# Shaping a minibinder against a fungal tyrosine phosphatase domain

The surface this binder covers runs across an exposed helix of the target, a strand beside it and the neighbouring loops. The target is a tyrosine-specific protein phosphatase domain-containing protein from Agaricomycetes, and the binder has 69 residues arranged in three helices.

Target sequence: MKAEWERWEQVTKYITPGHKLYRASAPNYNEGEGDHSQKLTATAVKFLTDRGVDSIISFNQYPYKDDEKKLLDAAKISYLHLPVKDFTAPTLAQLKSAIIFFTGPKQHATLVHCGYGHGRTGTGVTALQLNATKGVNPPESEWKSQNHVEKPEQEAVLRALRDSLRG

Starting binder: QFNYGLNEEQLVTIAKAMGLDPNKDYSEEEMLAIAKEFLKKAMGVSVKELLALLKQANKAMKKKKKKKQ

This is the structural model for those sequences.
């Protein structure tokens, strides 16, 4: 069990060279309570800093609390919150914002999470991979099987992003 | 005008990630140069969208700096 981060995984395929990407659940996520159960602790932050994580993109419906944001600030971890209701899709604008944040010159190792760590997280991860490959990879056949994209609307926004990347 | 629907906190976060200096006043020419350089590393965002975002982000960063002074 990874310290307070369920389904922790490094994403190595189709990532911008020189950047690391991780994915996981929200910290201390409780499936019975959903998105608002996230709780960022000093232990959870230490887990991130031990791995060189300097940035977080969160698609959790709710932001971290002020005291949790202070823990991130003290650890020099940039935090971009792009709220998405569970079982829905990020907007194209949110995915573009994630790409801009991820590709910033000071971002070297980024965690993407939502609540559970599957559909919304997988949509965000897939968007970053599509950007890194100019819309070529991953192929749509991998979006569910490799990245846990779940909903038709999540696939639809990824197709829209892919089209803008290839144009 | 392109609008990403970002609040002030998100815009400041984006500005910092893009390497904007809170102590520098950026001209439109400088912002355009930043946008063009950024596009060499990432695709899927037009220069027009990125320039609009940079202007919003710079404004938000300047506003936050004034509140802290």
């Amino acid at each position: 069990m990874k310290a307070e981060w369920e389904r922790w995984e490094q994403v190595t395929k189709y990532i911008t060279p020189g950047h690391k990407l991780y994915r996981a659940s929200a910290p201390n996520y409780n499936e019975g309570e959903g998105d608002h159960s996230q709780k960022l602790t000093a232990t959870a932050v230490k887990f991130l800093t031990d791995r060189g994580v300097d940035s977080i993109i969160s698609f959790n419906q709710y932001p971290y609390k002020d005291d949790e944001k202070k823990l991130l600030d003290a650890a020099k971890i940039s935090y971009l919150h792009l709220p998405v209701k569970d079982f829905t899709a990020p907007t194209l604008a949110q995915l573009k914002s994630a790409i801009i944040f991820f590709t910033g010159p000071k971002q070297h190792a980024t965690l993407v999470h939502c609540g559970y760590g599957h559909g919304r997280t997988g949509t965000g991860v897939t968007a970053l991979q599509l950007n890194a490959t100019k819309g070529v990879n991953p192929p749509e056949s991998e979006w569910k099987s490799q990245n846990h994209v779940e909903k038709p609307e999540q696939e639809a926004v990824l197709r829209a992003l892919r089209d803008s990347l290839r144009g | 005008q392109f609008n990403y629907g970002l609040n002030e906190e998100q815009l400041v976060t984006i500005a910092k990630a893009m390497g904007l200096d809170p102590n520098k006043d950026y001209s439109e020419e400088e912002m355009l140069a930043i946008a063009k350089e950024f596009l060499k590393k990432a695709m899927g965002v037009s220069v027009k969208e990125l320039l609009a975002l940079l202007k919003q982000a710079n404004k938000a960063m300047k506003k936050k700096k004034k509140k802290k002074q």

All structures and effects described here are computed, not measured. Each step mutates the incumbent, meaning the best binder so far, and is compared with it.

## Step 1

Hypothetically, would K41R/M43P make this binder worse or better at binding the target? Better, by prediction, and the variant becomes the incumbent.

Lys41, in the binder's second helix, has no steady contact. Arginine reaches the target's Thr103 and Pro105 and hydrogen-bonds to the Thr103 backbone, while its own backbone bonds to the target's Asn131. In the following loop, Pro43 trades methionine's contacts with the target's Asn131 and Lys134 for packing against Leu165. Either mutation could be responsible.

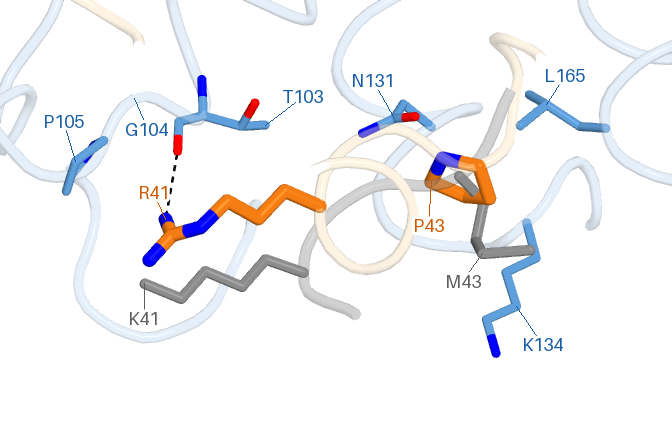
K41R/M43P near Thr103, Pro105, Asn131 and Leu165, with old side chains gray, new ones orange and target residues blue. Throughout, dashed lines are the polar contacts of just the one model drawn; the text goes by what most predictions agree on, which may be fewer bonds.

## Step 2

Would you expect N3A/A42W to loosen the binder's hold? Yes, the modelled hold loosens.

Binder position 3 stays clear of the target. Loop residue Ala42 only grazes it, whereas tryptophan presses against the target's Lys96, Ile99, Ile100 and Leu165. The binder's Pro43 and Val45 lose their packing, so the large ring may simply displace its neighbours.

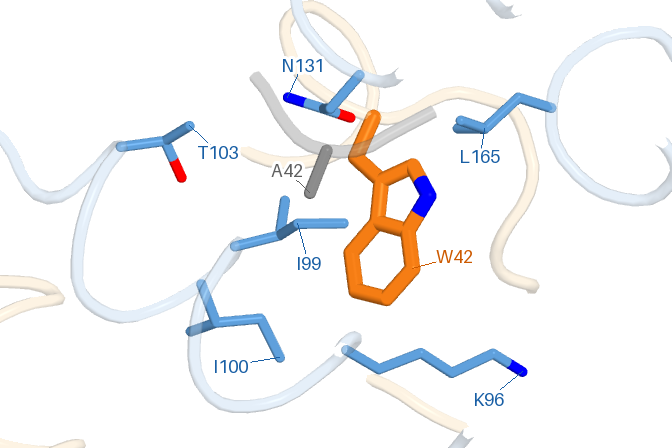
A42W beside the target's Lys96, Ile99, Ile100 and Leu165.

## Step 3

Should A17M/F38M be avoided? Yes, predicted binding drops.

In the first helix, Met17 extends alanine's contact with the target's Phe101 to Ile100, Gly104 and Gln107, but the binder's Met18 loses Ile100. In the second helix, Phe38 rests on the target's Ile100, Thr103 and Gly104, while methionine only brushes Ile100. Crowding at one site or poor filling at the other could explain the drop.

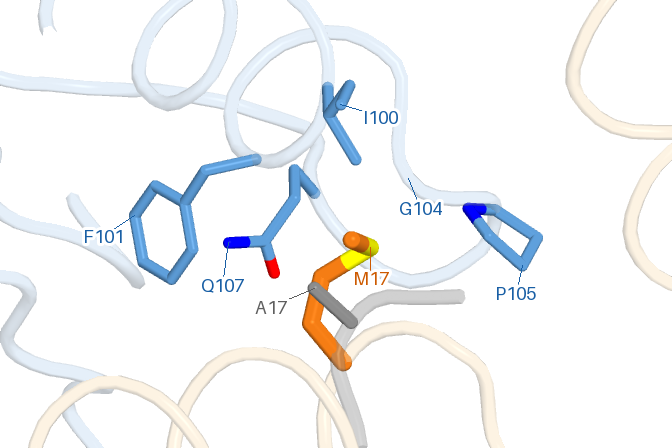
A17M beside the target's Ile100, Phe101, Gly104 and Gln107.

## Step 4

Does the A17L/P43M variant outperform the incumbent? No, it is predicted to bind far worse.

Leu17 reaches the same target residues as methionine, and the binder's Thr13, Ile14 and Met18 lose packing on the target's Leu80 or Ile100. Bulk here may lever the first helix out of place. Restoring Met43 also exchanges the target's Leu165 for Asn131 and Lys134.

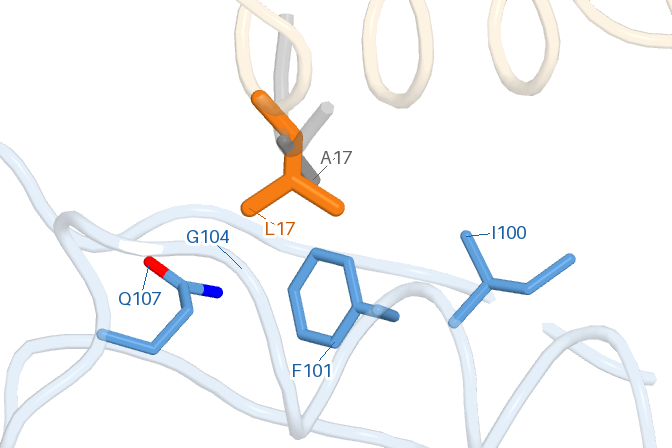
A17L facing the target's Ile100, Phe101, Gly104 and Gln107.

## Step 5

Does R41N/L53Y favour or disfavour binding? The prediction is that it disfavours binding.

Asn41 keeps the backbone bond to the target's Asn131 but seems too short to reach Thr103 and Pro105. In the third helix, Tyr53 gives up leucine's contact with the target's Ile100. Both losses may matter.

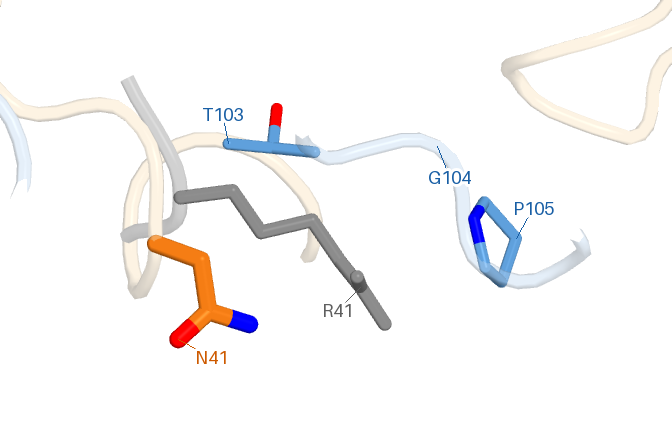
R41N near the target's Thr103, Gly104 and Pro105.

## Step 6

Would L6Q/M18H make binding worse or better? Far worse, as computed.

Loop residue Leu6 lightly touches the target's Leu82 and Ser97; glutamine makes no steady contact. Met18 lies against the target's Ile100, and histidine adds a bond to that residue's backbone and contacts with Gly104 and Pro105. However, the binder's Ile14 and Phe38 lose some packing. Polar replacements may disturb this hydrophobic cluster more than a hydrogen bond can repay.

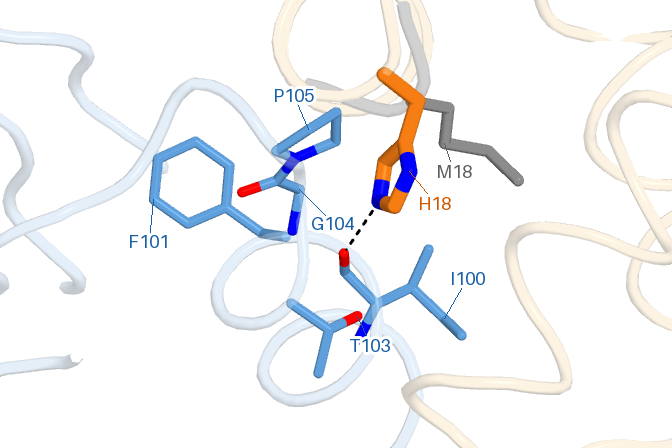
M18H beside the target's Ile100, Gly104 and Pro105.

## Step 7

Would you expect I14F/E49K to loosen the hold? Yes, the predicted hold is much looser.

Ile14, in the first helix, spans the target's Leu80 and Phe101; phenylalanine leaves Leu80 and takes up Ile100. In the third helix, Lys49 removes glutamate's salt bridge with the target's Lys96 and brings a like charge nearby. Both shape and charge are plausible causes.

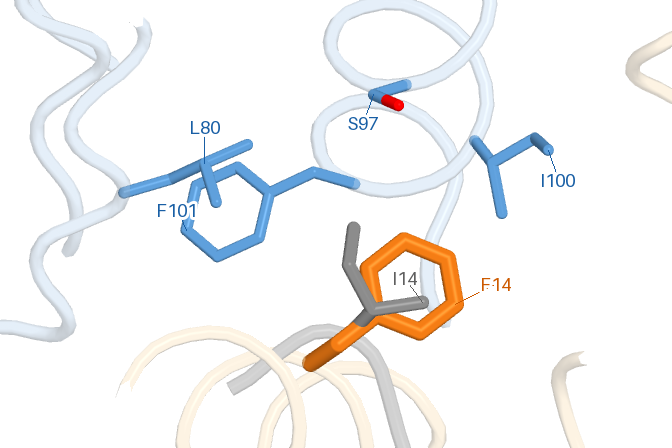
I14F among the target's Leu80, Ser97, Ile100 and Phe101.

## Step 8

Should F38E/R41F be avoided? Yes, predicted binding falls steeply.

The variant has no reliable bound structure, so its contacts cannot be read. Glu38 would put a charge where a ring covers the target's Ile100, and Phe41 cannot donate arginine's side-chain hydrogen bond to the target's Thr103.

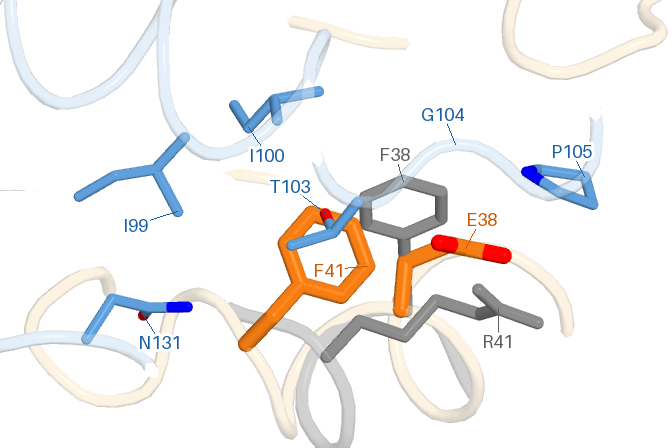
F38E/R41F laid onto the incumbent's pose, near the target's Ile100, Thr103 and Pro105.

## Step 9

Does Q10D/E49D outperform the incumbent? No, it underperforms in the prediction.

In the first helix, Asp10 still touches the target's Leu80 but loses glutamine's hydrogen bond to the His81 backbone. Asp49 keeps its negative charge yet loses the bridge to the target's Lys96. Both side chains are shorter, suggesting that reach matters.

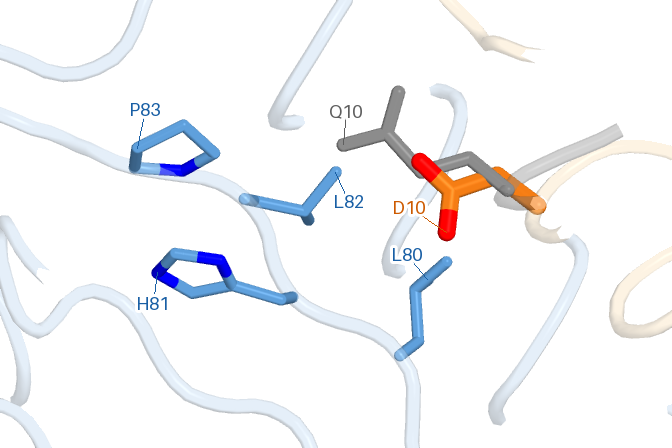
Q10D beside the target's Leu80 and His81.

## Step 10

Does Y4F favour or disfavour binding? It favours predicted binding and joins the incumbent.

Tyr4, in the binder's opening loop, sits against the target's Ala93 and Lys96. Phenylalanine keeps both and adds Ile100, although the binder's Ile14 slips off Phe101. Without the hydroxyl, the ring probably settles more easily on this largely nonpolar patch.

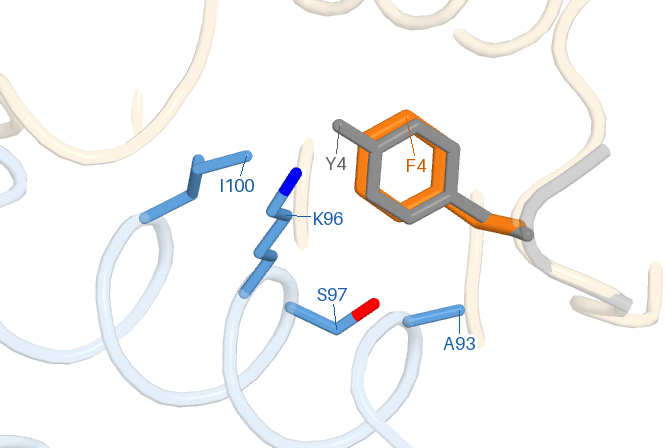
Y4F against the target's Ala93, Lys96 and Ile100.

## Step 11

Hypothetically, would L6V/A17V make binding worse or better? Worse, according to the prediction.

Val6 still only skims the target, and Val17 meets the target's Phe101 and Gln107 just as alanine does. Meanwhile, the binder's Phe4 loses Lys96 and Ile100, and Thr13 loses Leu80. Small changes of shape may shift this whole end of the binder.

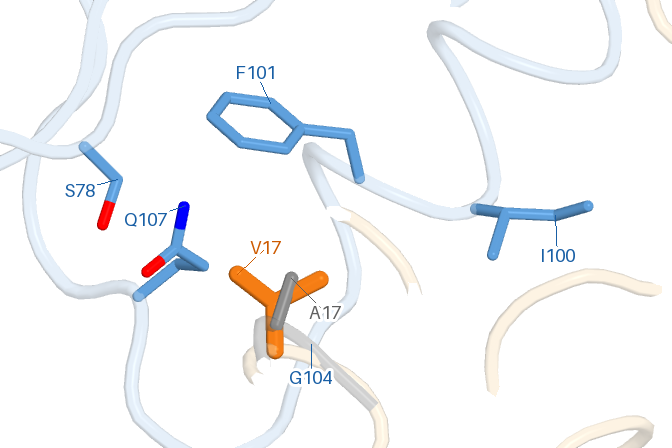
A17V near the target's Phe101 and Gln107.

## Step 12

Would you expect L6G/A42V to loosen the hold? Yes, it is expected to loosen.

Gly6 loses leucine's light contacts and may make the loop floppier. Val42 packs against the target's Ile99 and Ile100, but the binder's Val45 and Leu53 come off Ile100. As with tryptophan, a larger residue 42 seems to compete with its neighbours.

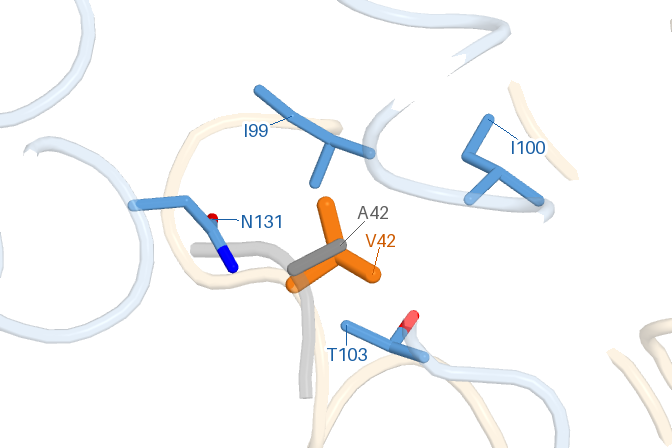
A42V beside the target's Ile99 and Ile100.

## Step 13

Should M31L/F38Q be avoided? No, the pair boosts predicted binding and is carried forward.

Position 31, in the second helix, has no steady target contact either way. Gln38 replaces ring packing with hydrogen bonds to the target's Ile100 backbone and Thr103, and the binder's Ala17 gains a backbone bond with the target's Lys106. An amide can donate to a backbone carbonyl, which methionine and glutamate side chains cannot. That makes Gln38 the likelier contributor, though it is never tested alone.

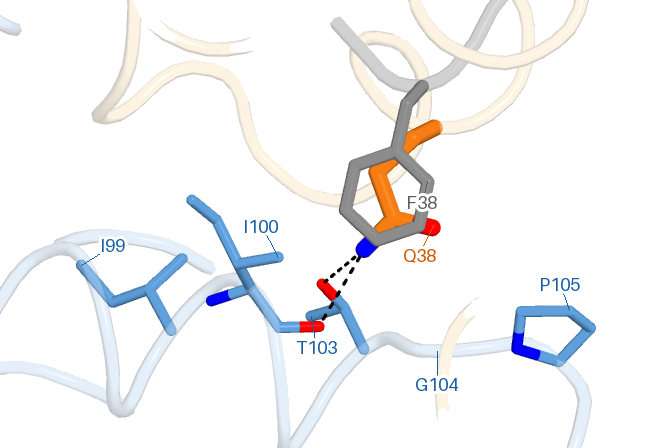
F38Q beside the target's Ile100 and Thr103.

## Step 14

Does G44A/K65R outperform the incumbent? Yes, it is computed to bind better and takes its place.

Loop residue Ala44 retains glycine's backbone bond to the target's Asn131 and adds packing against Asn131 and Leu165. Its methyl group may fill a small gap and steady the loop. Position 65, in the third helix, has no steady contact before or after, but an indirect contribution remains possible.

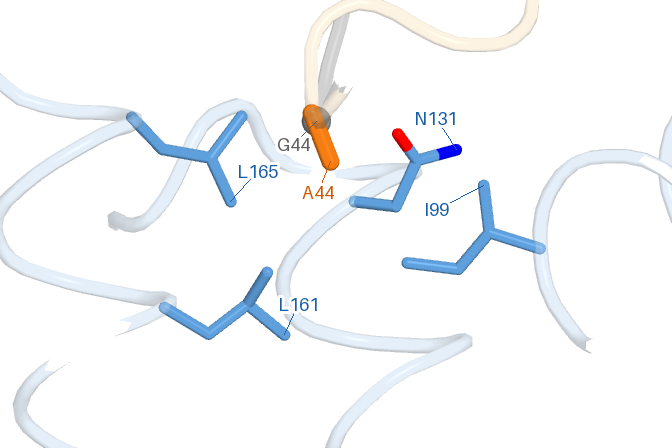
G44A near the target's Asn131 and Leu165.

## Step 15

Does A52S favour or disfavour binding? It does neither in the prediction, so the incumbent stays.

Neither alanine nor serine at this third-helix position engages the target, which plausibly leaves the added hydroxyl with little to affect.

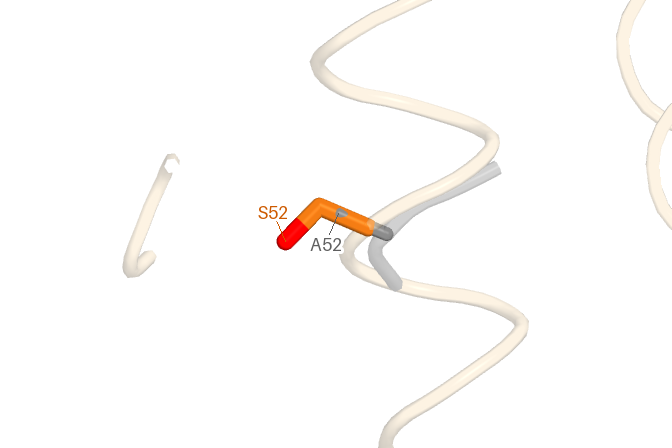
A52S, with no target residue close enough to draw.

## Step 16

Would I14L/N58Q make binding worse or better? Neither: predicted binding is about the same, and the pair is not kept.

Like isoleucine, Leu14 touches the target's Leu80, Ser97, Ile100 and Phe101, so a similarly sized aliphatic residue appears to serve. Position 58, in the third helix, stays out of contact.

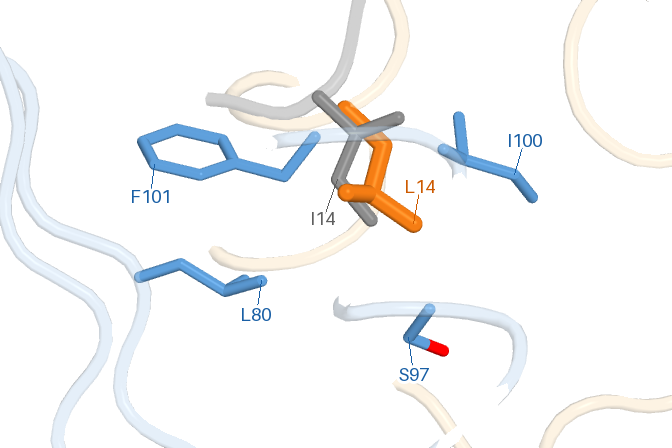
I14L among the target's Leu80, Ser97, Ile100 and Phe101.

## Step 17

Would you expect I14L/A52S to loosen the hold? No, the modelled hold is essentially unchanged, and the incumbent remains.

Leu14 again preserves isoleucine's contacts, and Ser52 makes none. The binder's Arg41 regains the target's Pro105 while Ala17 loses its bond to Lys106, with no evident net effect.

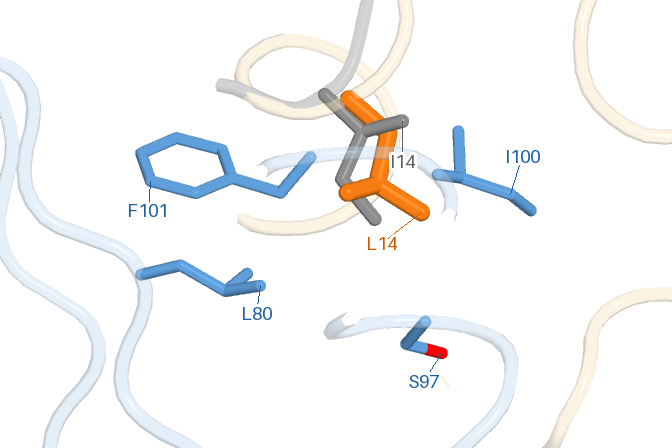
I14L facing the target's Leu80, Ile100 and Phe101.

## Step 18

Should A15G be avoided? Not necessarily; it is predicted to be neutral, though it is not adopted.

This first-helix position has no steady target contact as either residue. The binder's Ile14 loses the target's Leu80 and Ala17 loses Lys106, while Leu53 regains Ile100. These shifts do not show why the outcome is unchanged.

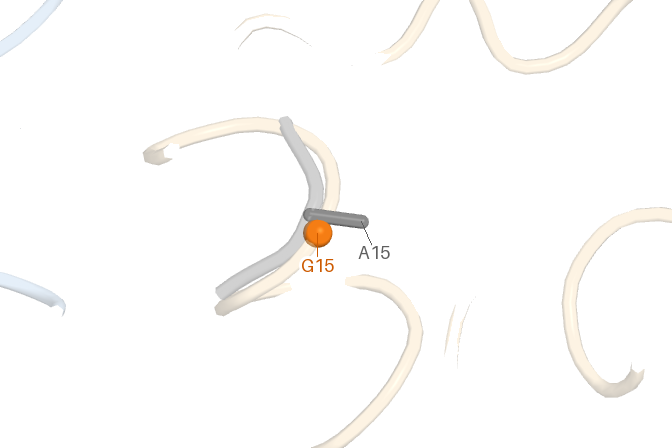
A15G, with no target residue near enough to show.

## What this target wants

The best design comes from step 14 and carries Y4F/M31L/F38Q/K41R/M43P/G44A/K65R. It is predicted to bind far better than the starting binder, with a confidently modelled interface.

Final binder: QFNFGLNEEQLVTIAKAMGLDPNKDYSEEELLAIAKEQLKRAPAVSVKELLALLKQANKAMKKKRKKKQ

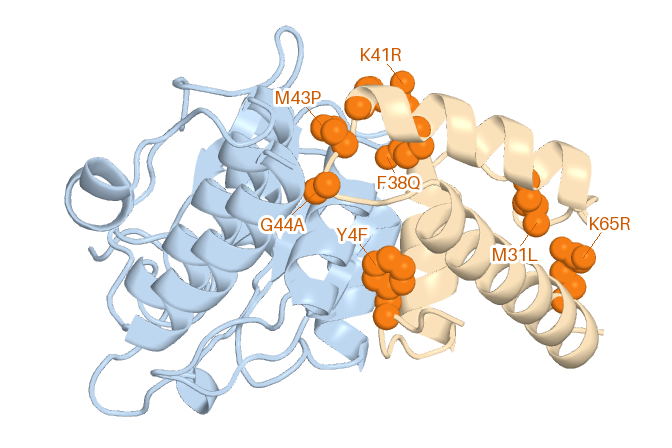
The final complex, with the target pale blue, the binder pale orange and side chains that differ from the start as orange spheres.

The predictions favour nonpolar cover over the target's Leu80, Ile100 and Phe101. On the binder, that means phenylalanine at 4 and isoleucine or leucine at 14, supported by Thr13, Met18, Val45 and Leu50.

Around this patch, they favour polar side chains with enough reach. The binder's Gln10 bonds to the target's His81 backbone, Gln38 to Ile100 and Thr103, and Arg41 to Thr103, while Glu9 and Glu49 pair with the target's Lys69 and Lys96. Compact Pro43 and Ala44 suit the target's Asn131 and Leu165.

The predictions argue against enlarging the binder's Ala17 or Ala42, replacing Leu6, placing an aromatic ring at 14 or 18, putting methionine or an acid at 38, and removing the reach or donor of Gln10 and Arg41 or the salt bridge of Glu49. These warnings all come from paired mutations, so each remains an inference.